A glutamate on one helix of RteC, a protein from Prevotellaceae, held two arginines of the starting nanobody in salt bridges. The rest of this mostly helical site included an aspartate and a spread of hydrophobic side chains.

The RteC target sequence: MSNKRDLKRTINYICSDLFAECIAASLYSGEPDQENVKALLASILNIHTNYICRISHPEPGVEKKLYFKNLIKNFNKDVSEVIDQINAMQ

The starting nanobody: QVQLQESGGGLVQPGGSLRLSCAASGDISSILRMGWYRQSPGKQRELVATIFRRRATNHVYSVKGRFTISRENAKNAWYLQMNSLKPEDTGVYYCHAIWGLDVGSWGQGTQVTVSS

The two are predicted to dock like this:
């Protein structure tokens, strides 16, 4: 399992790329739904902030290995949903 | 599961060019990002270039303007075109794919040697 620094770096990386892809998708779609684009961009920022915080401040009383396993699983699910929405814009 | 195989490495003179290939098999539709990394003797593995699944190529620091990452959808392959090669580019080049946080695969590596 990657250490906290590596997890944060990868999250920064993925979220930055999703943000850029969402903007690019909106520019190429012709007449994008501006509210949908805005909401999706906000979701990406919230995902980033939320998961960085959870890595920095692990919940006490939860076994550490299980905590990070679930965190990784949930992040990947959230990313998949963002990607589906980006794909739907096009 | 995605399996990766690099090819195209070899010995080349300074100023020369090589094209590395990374062939992917398995469920490639799940790949979020492909990257090329290199490891020079005595150094840690470093990122060379990456491409996000559909669009953007991202940052290339020490190799800016000389290396280009690209994708060929019809062959499920990614490439690293390396031009103006220098001795400091010598190392083992690895293809890396991720389909999520802490979920990814590495190729076996291909040796690139730049020497006269």
């Amino acid at each position: 399992m990657s250490n906290k620094r590596d997890l944060k770096r990868t999250i920064n990386y993925i979220c930055s790329d999703l943000f850029a892809e969402c903007i690019a998708a909106s520019l190429y779609s012709g007449e994008p739904d501006q509210e949908n684009v805005k909401a999706l961009l906000a979701s990406i920022l919230n995902i980033h902030t939320n998961y960085i915080c959870r890595i920095s401040h692990p919940e006490p009383g939860v076994e550490k290995k299980l905590y990070f396993k679930n965190l990784i699983k949930n992040f990947n699910k959230d990313v998949s949903e963002v990607i589906d929405q980006i794909n739907a814009m096009q | 599961q995605v399996q990766l195989q690099e090819s195209g490495g070899g010995l080349v003179q300074p100023g020369g060019s090589l094209r590395l290939s990374c062939a992917a098999s398995g469920d490639i539709s799940s790949i979020l990002r492909m990257g090329w990394y290199r490891q020079s003797p005595g150094k840690q593995r470093e990122l060379v270039a990456t491409i996000f699944r559909r669009r953007a190529t991202n940052h290339v620091y020490s190799v800016k303007g000389r290396f280009t990452i690209s994708r060929e959808n019809a062959k499920n392959a990614w490439y690293l075109q390396m031009n103006s090669l220098k001795p400091e580019d010598t190392g083992v080049y690895y293809c890396h794919a991720i389909w999520g946080l802490d979920v990814g695969s590495w190729g076996q590596g291909t040796q690139v040697t730049v020497s006269s």

Structures and outcomes alike were computed rather than measured, with each effect judged from a predicted interface. Numbering is sequential along each chain and follows no antibody scheme. The binder's CDR2 loop met that glutamate, target Glu21, while CDR1 paired with target Asp17 and CDR3 reached a hydrophobic patch.

The first mutant carried Leu101→Lys in CDR3. The leucine had rested against target Leu7, Thr10, Ile11, Ile72 and Phe75, with a backbone hydrogen bond to Asn76. The affinity prediction was a steep decline from the starting design. No reliable pose emerged, plausibly because burying a charge in that patch was costly.

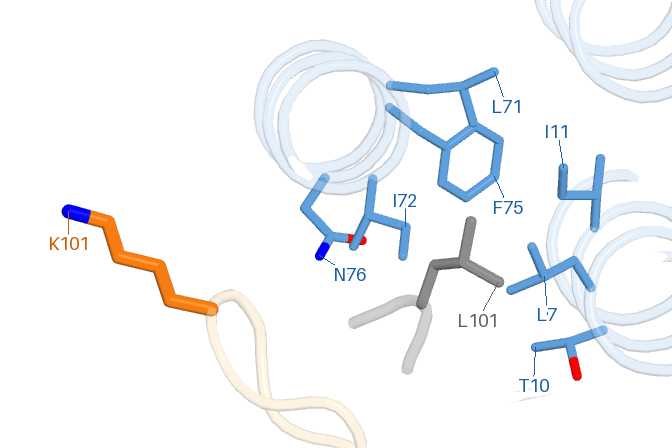
Leu101→Lys laid onto the earlier pose, with the old side chain gray, the new one orange and target residues, including Leu7, Ile11 and Phe75, blue. Dashes in these pictures mark polar contacts in a single prediction; the discussion ignores those that don't recur across predictions.

Next door, Asp102→Val replaced a residue that hydrogen-bonded to target Ser2 and leaned on Ile72. The swap probably impaired binding, as modelled. The binder's placement became uncertain, and valine's inability to form a side-chain hydrogen bond may have contributed.

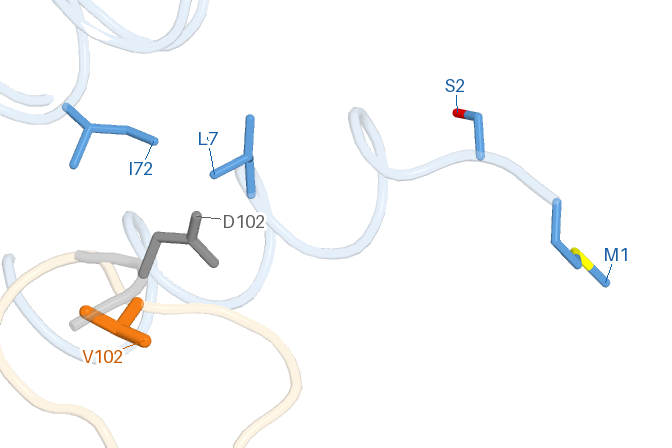
Asp102→Val beside target Met1, Ser2, Leu7 and Ile72.

Asp102→Glu lengthened the same side chain and came with His59→Pro, at a CDR2 position without steady target contact. For this pair, predicted binding got worse. There was no dependable pose, and the longer acid could not be judged separately from the proline, which restricts the backbone.

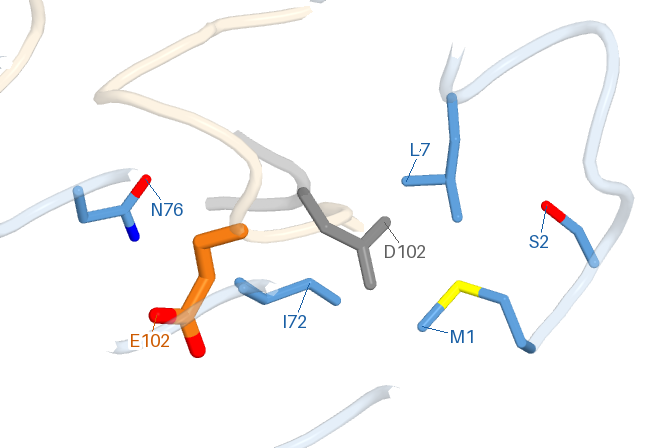
Asp102→Glu near target Ser2, Ile72 and Asn76.

In CDR1, Leu32→Phe enlarged a residue that only grazed target Val79 and Ile83. The swap reduced computed affinity. The ring may have been awkward to accommodate, although the pose was too uncertain to show it.

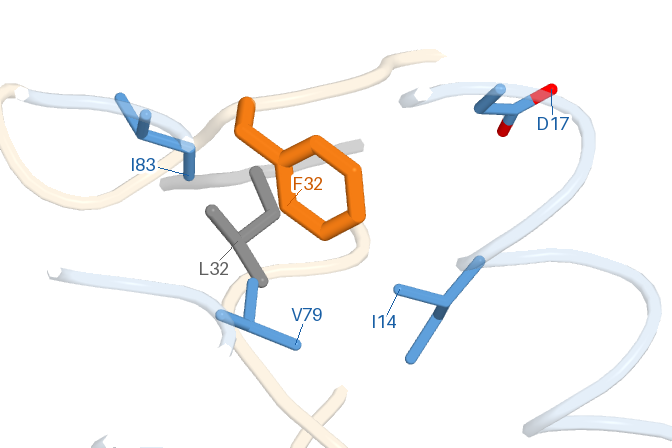
Leu32→Phe among target Ile14, Asp17, Val79 and Ile83.

Ile98→Arg and Leu101→Ile came together in CDR3, where Ile98 had lain against target Ile14 and Leu101 in the hydrophobic patch. Predicted binding was improved, and this mutant became the running best. Arg98 formed a salt bridge with target Asp17, while Ile101 kept the leucine's contacts except target Thr10. Binder Ser29 gained a backbone hydrogen bond to target Asn87, binder Leu32 settled against target Asp17 and Leu18, and binder Asp102 lost its contacts. Adding a charge pair while keeping the patch covered likely helped, but neither swap was tested alone.

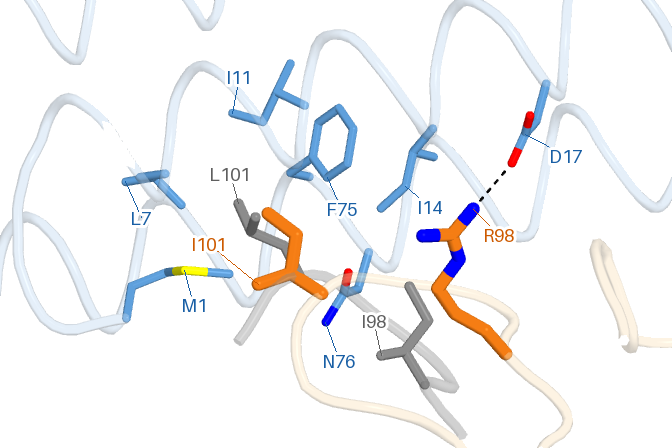
Ile98→Arg and Leu101→Ile with target Leu7, Ile11, Ile14, Asp17 and Phe75.

Asp102→Trp altered a residue that now had no steady partner on the target. Carrying it, the modelled complex appeared far less stable than the running best. No trustworthy pose remained. Lost contacts could not explain this, so the aspartate may have mattered to the loop's shape or solvation.

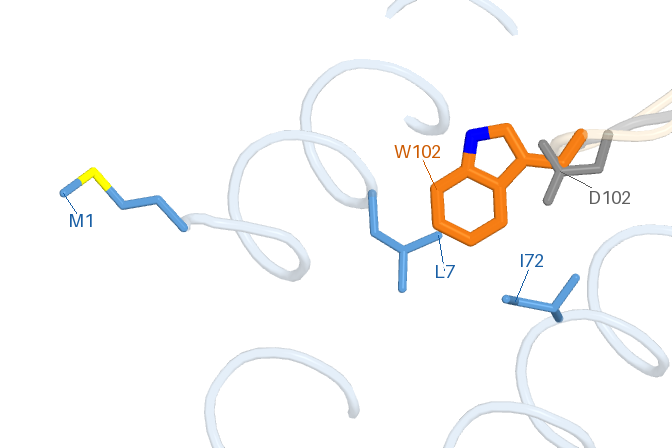
Asp102→Trp near target Met1, Leu7 and Ile72.

Leu32→Asn was paired with Thr57→Ile. The leucine had touched target Asp17, Leu18 and Glu21, whereas the CDR2 threonine made no lasting contact. The affinity prediction was a large drop from the running best, and the pose was unresolved. A polar amide might have been a poor substitute for leucine's packing surface, though Ile57 could also have contributed.

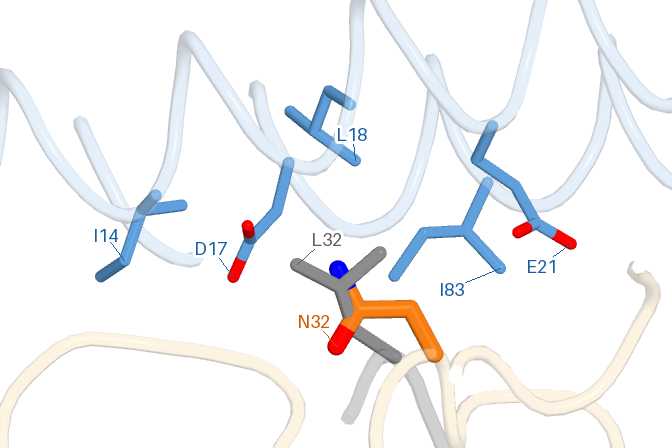
Leu32→Asn facing target Asp17, Leu18 and Glu21.

In CDR2, Arg53→Leu replaced a side chain that formed a salt bridge with target Glu21 and a hydrogen bond with Asn87. By the prediction, the swap probably weakened binding. Leu53 lay against target Glu21 and Ile83, and binder Leu32 and Phe52 shifted their contacts. The nonpolar packing apparently did not repay the lost polar bonds.

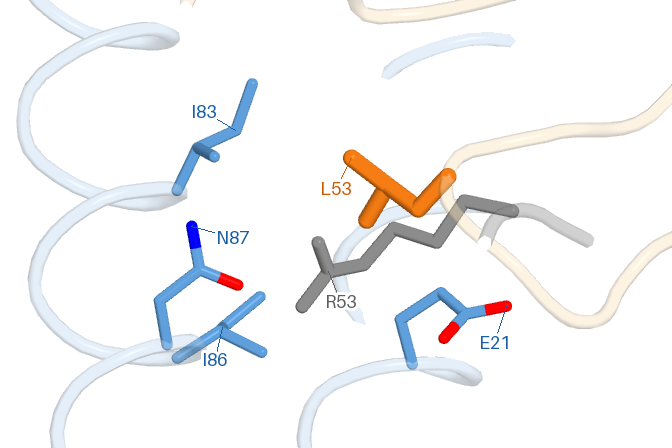
Arg53→Leu beside target Glu21, Ile83, Ile86 and Asn87.

Gly100→Ile added a branched side chain where CDR3 skimmed target Ile14 and Asn76. Here, predicted binding got much worse, and the binder could not be placed reliably. The loop may have needed glycine's small size or its unusual backbone freedom.

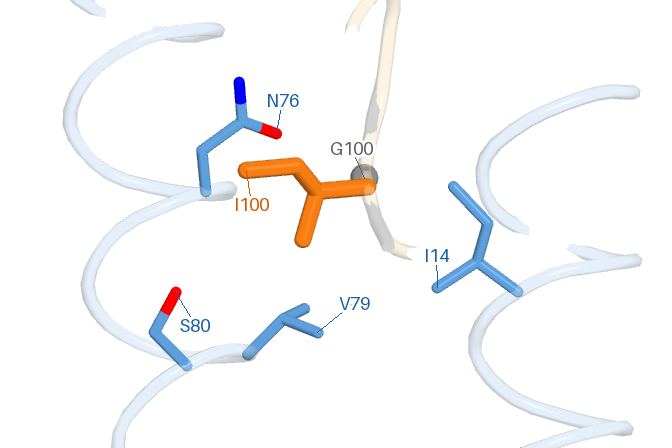
Gly100→Ile near target Ile14, Asn76, Val79 and Ser80.

Phe52→Leu removed a CDR2 ring that sat on target Asp17 and Ala20. The swap enhanced predicted affinity and joined the running best. Leu52 touched target Asp17 and Glu21, and binder Arg54 gained contact with target Ala24 and Ala25. The smaller side chain perhaps let the loop lie closer along the helix.

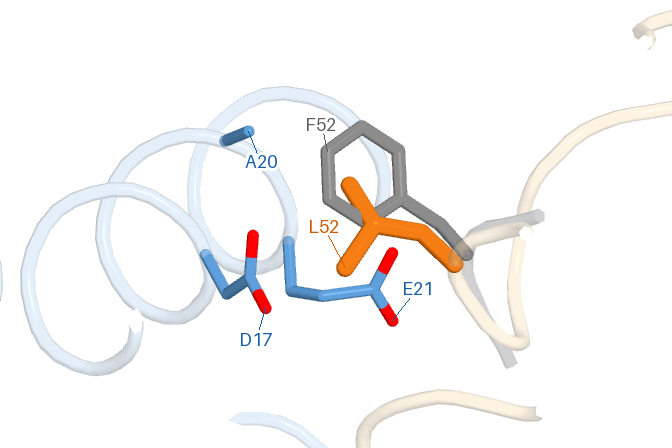
Phe52→Leu against target Asp17, Ala20 and Glu21.

Arg98→His and Ile101→Asn were made together. In this comparison the arginine only brushed target Asp17, while the isoleucine covered target Leu7, Ile11, Ile72 and Phe75. Computed binding was severely impaired. The binder took a different pose, with His98 against target Ile14, Asn76 and Val79 and hydrogen-bonded to Asn76. Asn101 scarcely reached target Ile72 and Asn76. Losing the hydrophobic anchor was a likely cause, as with lysine, but the histidine's share was unknown.

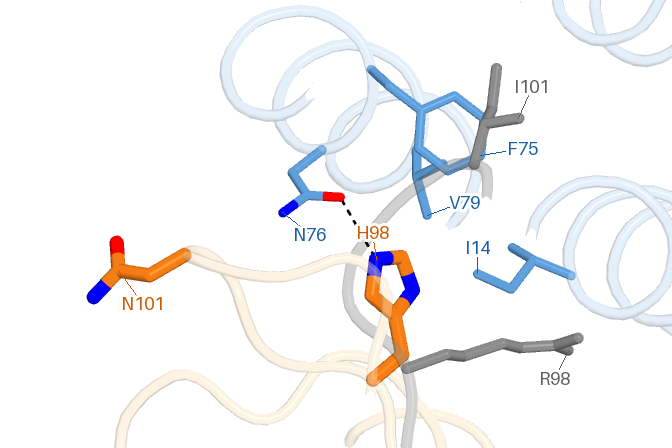
Arg98→His and Ile101→Asn near target Ile14, Phe75, Asn76 and Val79, with the old binder laid onto the new pose.

Ile101→Ala trimmed the side chain covering that same patch. With it, the predicted complex appeared less stable than the running best. Ala101 retained only target Phe75 and the backbone bond to Asn76, while binder Asp102 gained a hydrogen bond to that asparagine. A methyl group presumably buried too little of the patch.

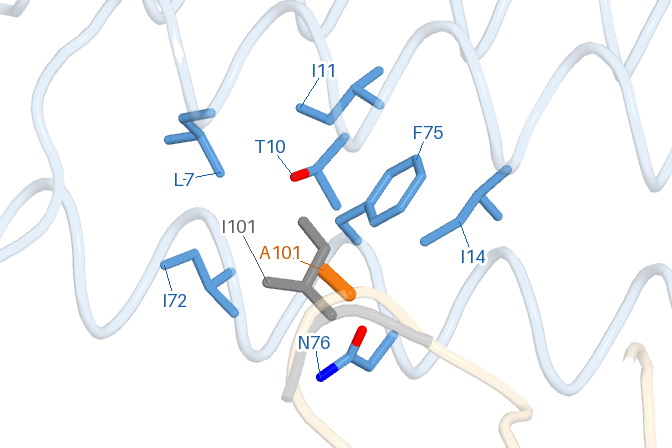
Ile101→Ala among target Leu7, Ile11, Ile72, Phe75 and Asn76.

Arg55→Tyr changed a CDR2 residue with no consistent target contact. The affinity prediction was an improvement over the running best, and the swap was kept. Tyr55 lay across target Glu21, Ala24, Ala25, Tyr28 and Ile86, and both it and binder Ala56 made backbone hydrogen bonds to Glu21. In exchange, binder Leu32 and Arg54 stopped packing against that glutamate, and binder Arg53 lost its bond to target Asn87. The small alanines likely left a nonpolar surface better suited to a ring than to a charged group.

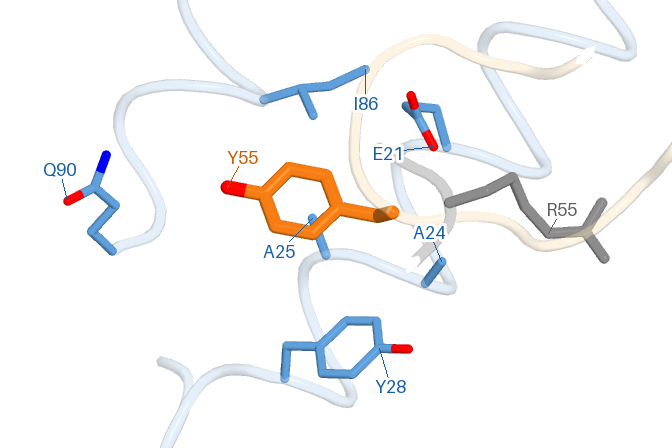
Arg55→Tyr by target Glu21, Ala24, Ala25, Tyr28 and Ile86, with the old binder laid onto the new pose.

Leu32→Phe was tried again, with the leucine now resting on target Asp17 and Leu18. The swap probably impaired binding, according to the prediction. Phe32 contacted target Ile14, Asp17, Val79 and Ile83, and binder Ser30 gained a hydrogen bond to target Ser80. However, binder Arg98 lost its salt bridge to target Asp17, which may have outweighed the added packing.

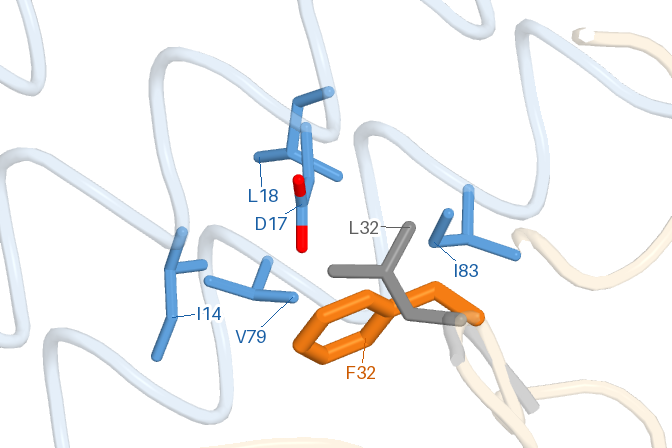
Leu32→Phe with target Ile14, Asp17, Leu18, Val79 and Ile83.

Tyr55→Ile exchanged the ring spanning target Glu21, Ala24, Ala25, Tyr28 and Ile86 for a branched aliphatic group. Predicted binding stayed about where it was, and the running best kept tyrosine. Ile55 only grazed target Glu21 and Tyr28, and binder Ala56 lost its backbone bond. Binder Leu32 and Arg54 regained their packing against target Glu21, and binder Arg53 its bond to target Asn87, which perhaps compensated.

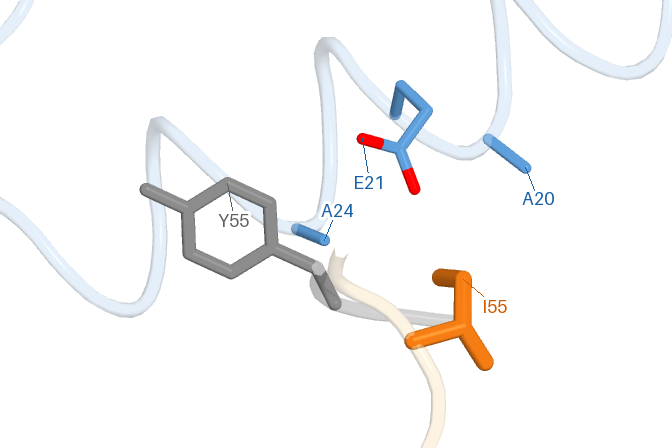
Tyr55→Ile near target Ala20, Glu21 and Ala24, with the old binder laid onto the new pose.

Arg53→Leu returned alongside Val103→Leu in CDR3. The old residues lightly touched target Glu21 and Asn76, respectively. Together the swaps reduced expected affinity. Leu53 remained at the edge of target Glu21, while Leu103 packed against target Asn76. These contacts did not explain the decline, although Arg53→Leu had also fared worse alone.

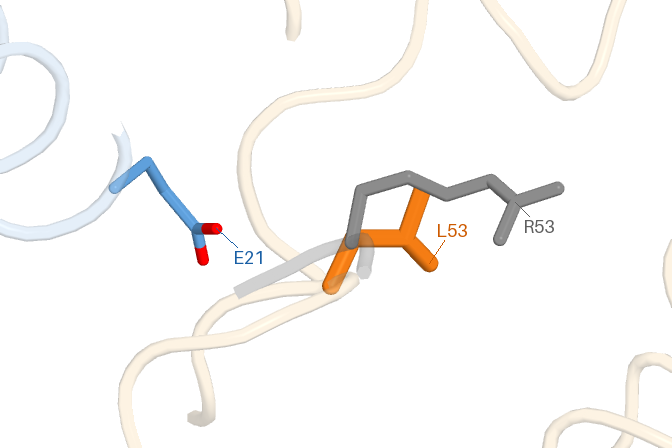
Arg53→Leu beside target Glu21.

Gly100→Arg put a long, charged side chain where glycine passed close to target Ile14 and Asn76. Modelled binding was greatly impaired, even though Arg100 packed against that asparagine. Two very different side chains had now fared badly here, suggesting a constraint of space or backbone shape.

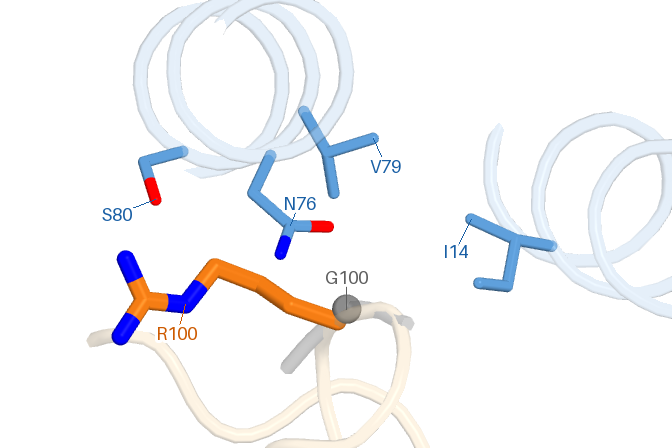
Gly100→Arg near target Ile14, Asn76, Val79 and Ser80.

Tyr55→Gly removed the side chain lying over target Ala24, Ala25 and their neighbours. Carrying it, the predicted complex appeared far less stable than the running best. Gly55 made no steady contact and binder Ala56 lost its bond to target Glu21, although binder Arg53 and Arg54 picked up target Asn87 and Ala25, respectively. Since isoleucine had been tolerated with little contact, added loop flexibility may have mattered alongside the lost packing.

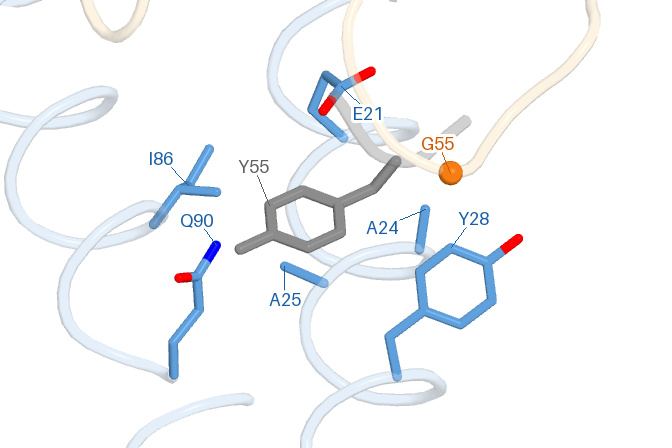
Tyr55→Gly by target Glu21, Ala24, Ala25 and Tyr28, with the old binder laid onto the new pose.

The overall best design carried Phe52→Leu, Arg55→Tyr, Ile98→Arg and Leu101→Ile. It was predicted to bind far better than the start, with a confidently modelled interface.

Its sequence: QVQLQESGGGLVQPGGSLRLSCAASGDISSILRMGWYRQSPGKQRELVATILRRYATNHVYSVKGRFTISRENAKNAWYLQMNSLKPEDTGVYYCHARWGIDVGSWGQGTQVTVSS

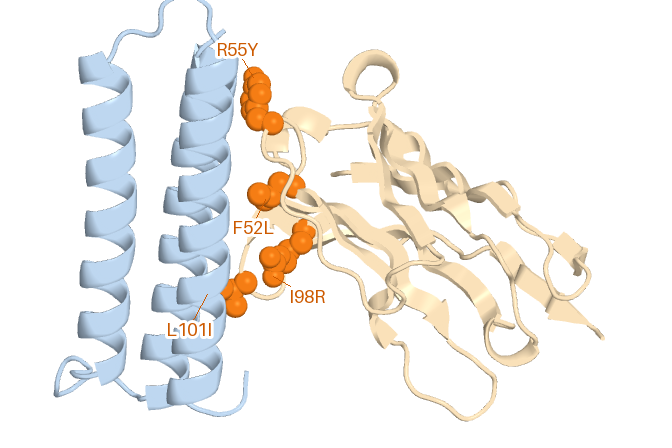
The whole final complex, with the target pale blue, the binder pale orange and the side chains that differ from the start as orange spheres.

The predictions favored a binder that engaged three parts of this target. The patch of target Leu7, Ile11, Ile72 and Phe75 called for a sizeable aliphatic residue, isoleucine or leucine, at binder position 101. Target Asp17 was met by binder Arg33 and Arg98, with leucine preferred to phenylalanine at the flanking positions 32 and 52. Target Glu21 took backbone hydrogen bonds from binder residues 54 to 56, where position 55 did best with a substantial uncharged side chain, either tyrosine or isoleucine.

The predictions also favored keeping binder Arg53, Gly100 and Asp102, although their final contacts were faint or absent. The changes to avoid were a charged, polar or very small residue at 101, bulk at 100, a hydrophobic residue at 102 and glycine at 55.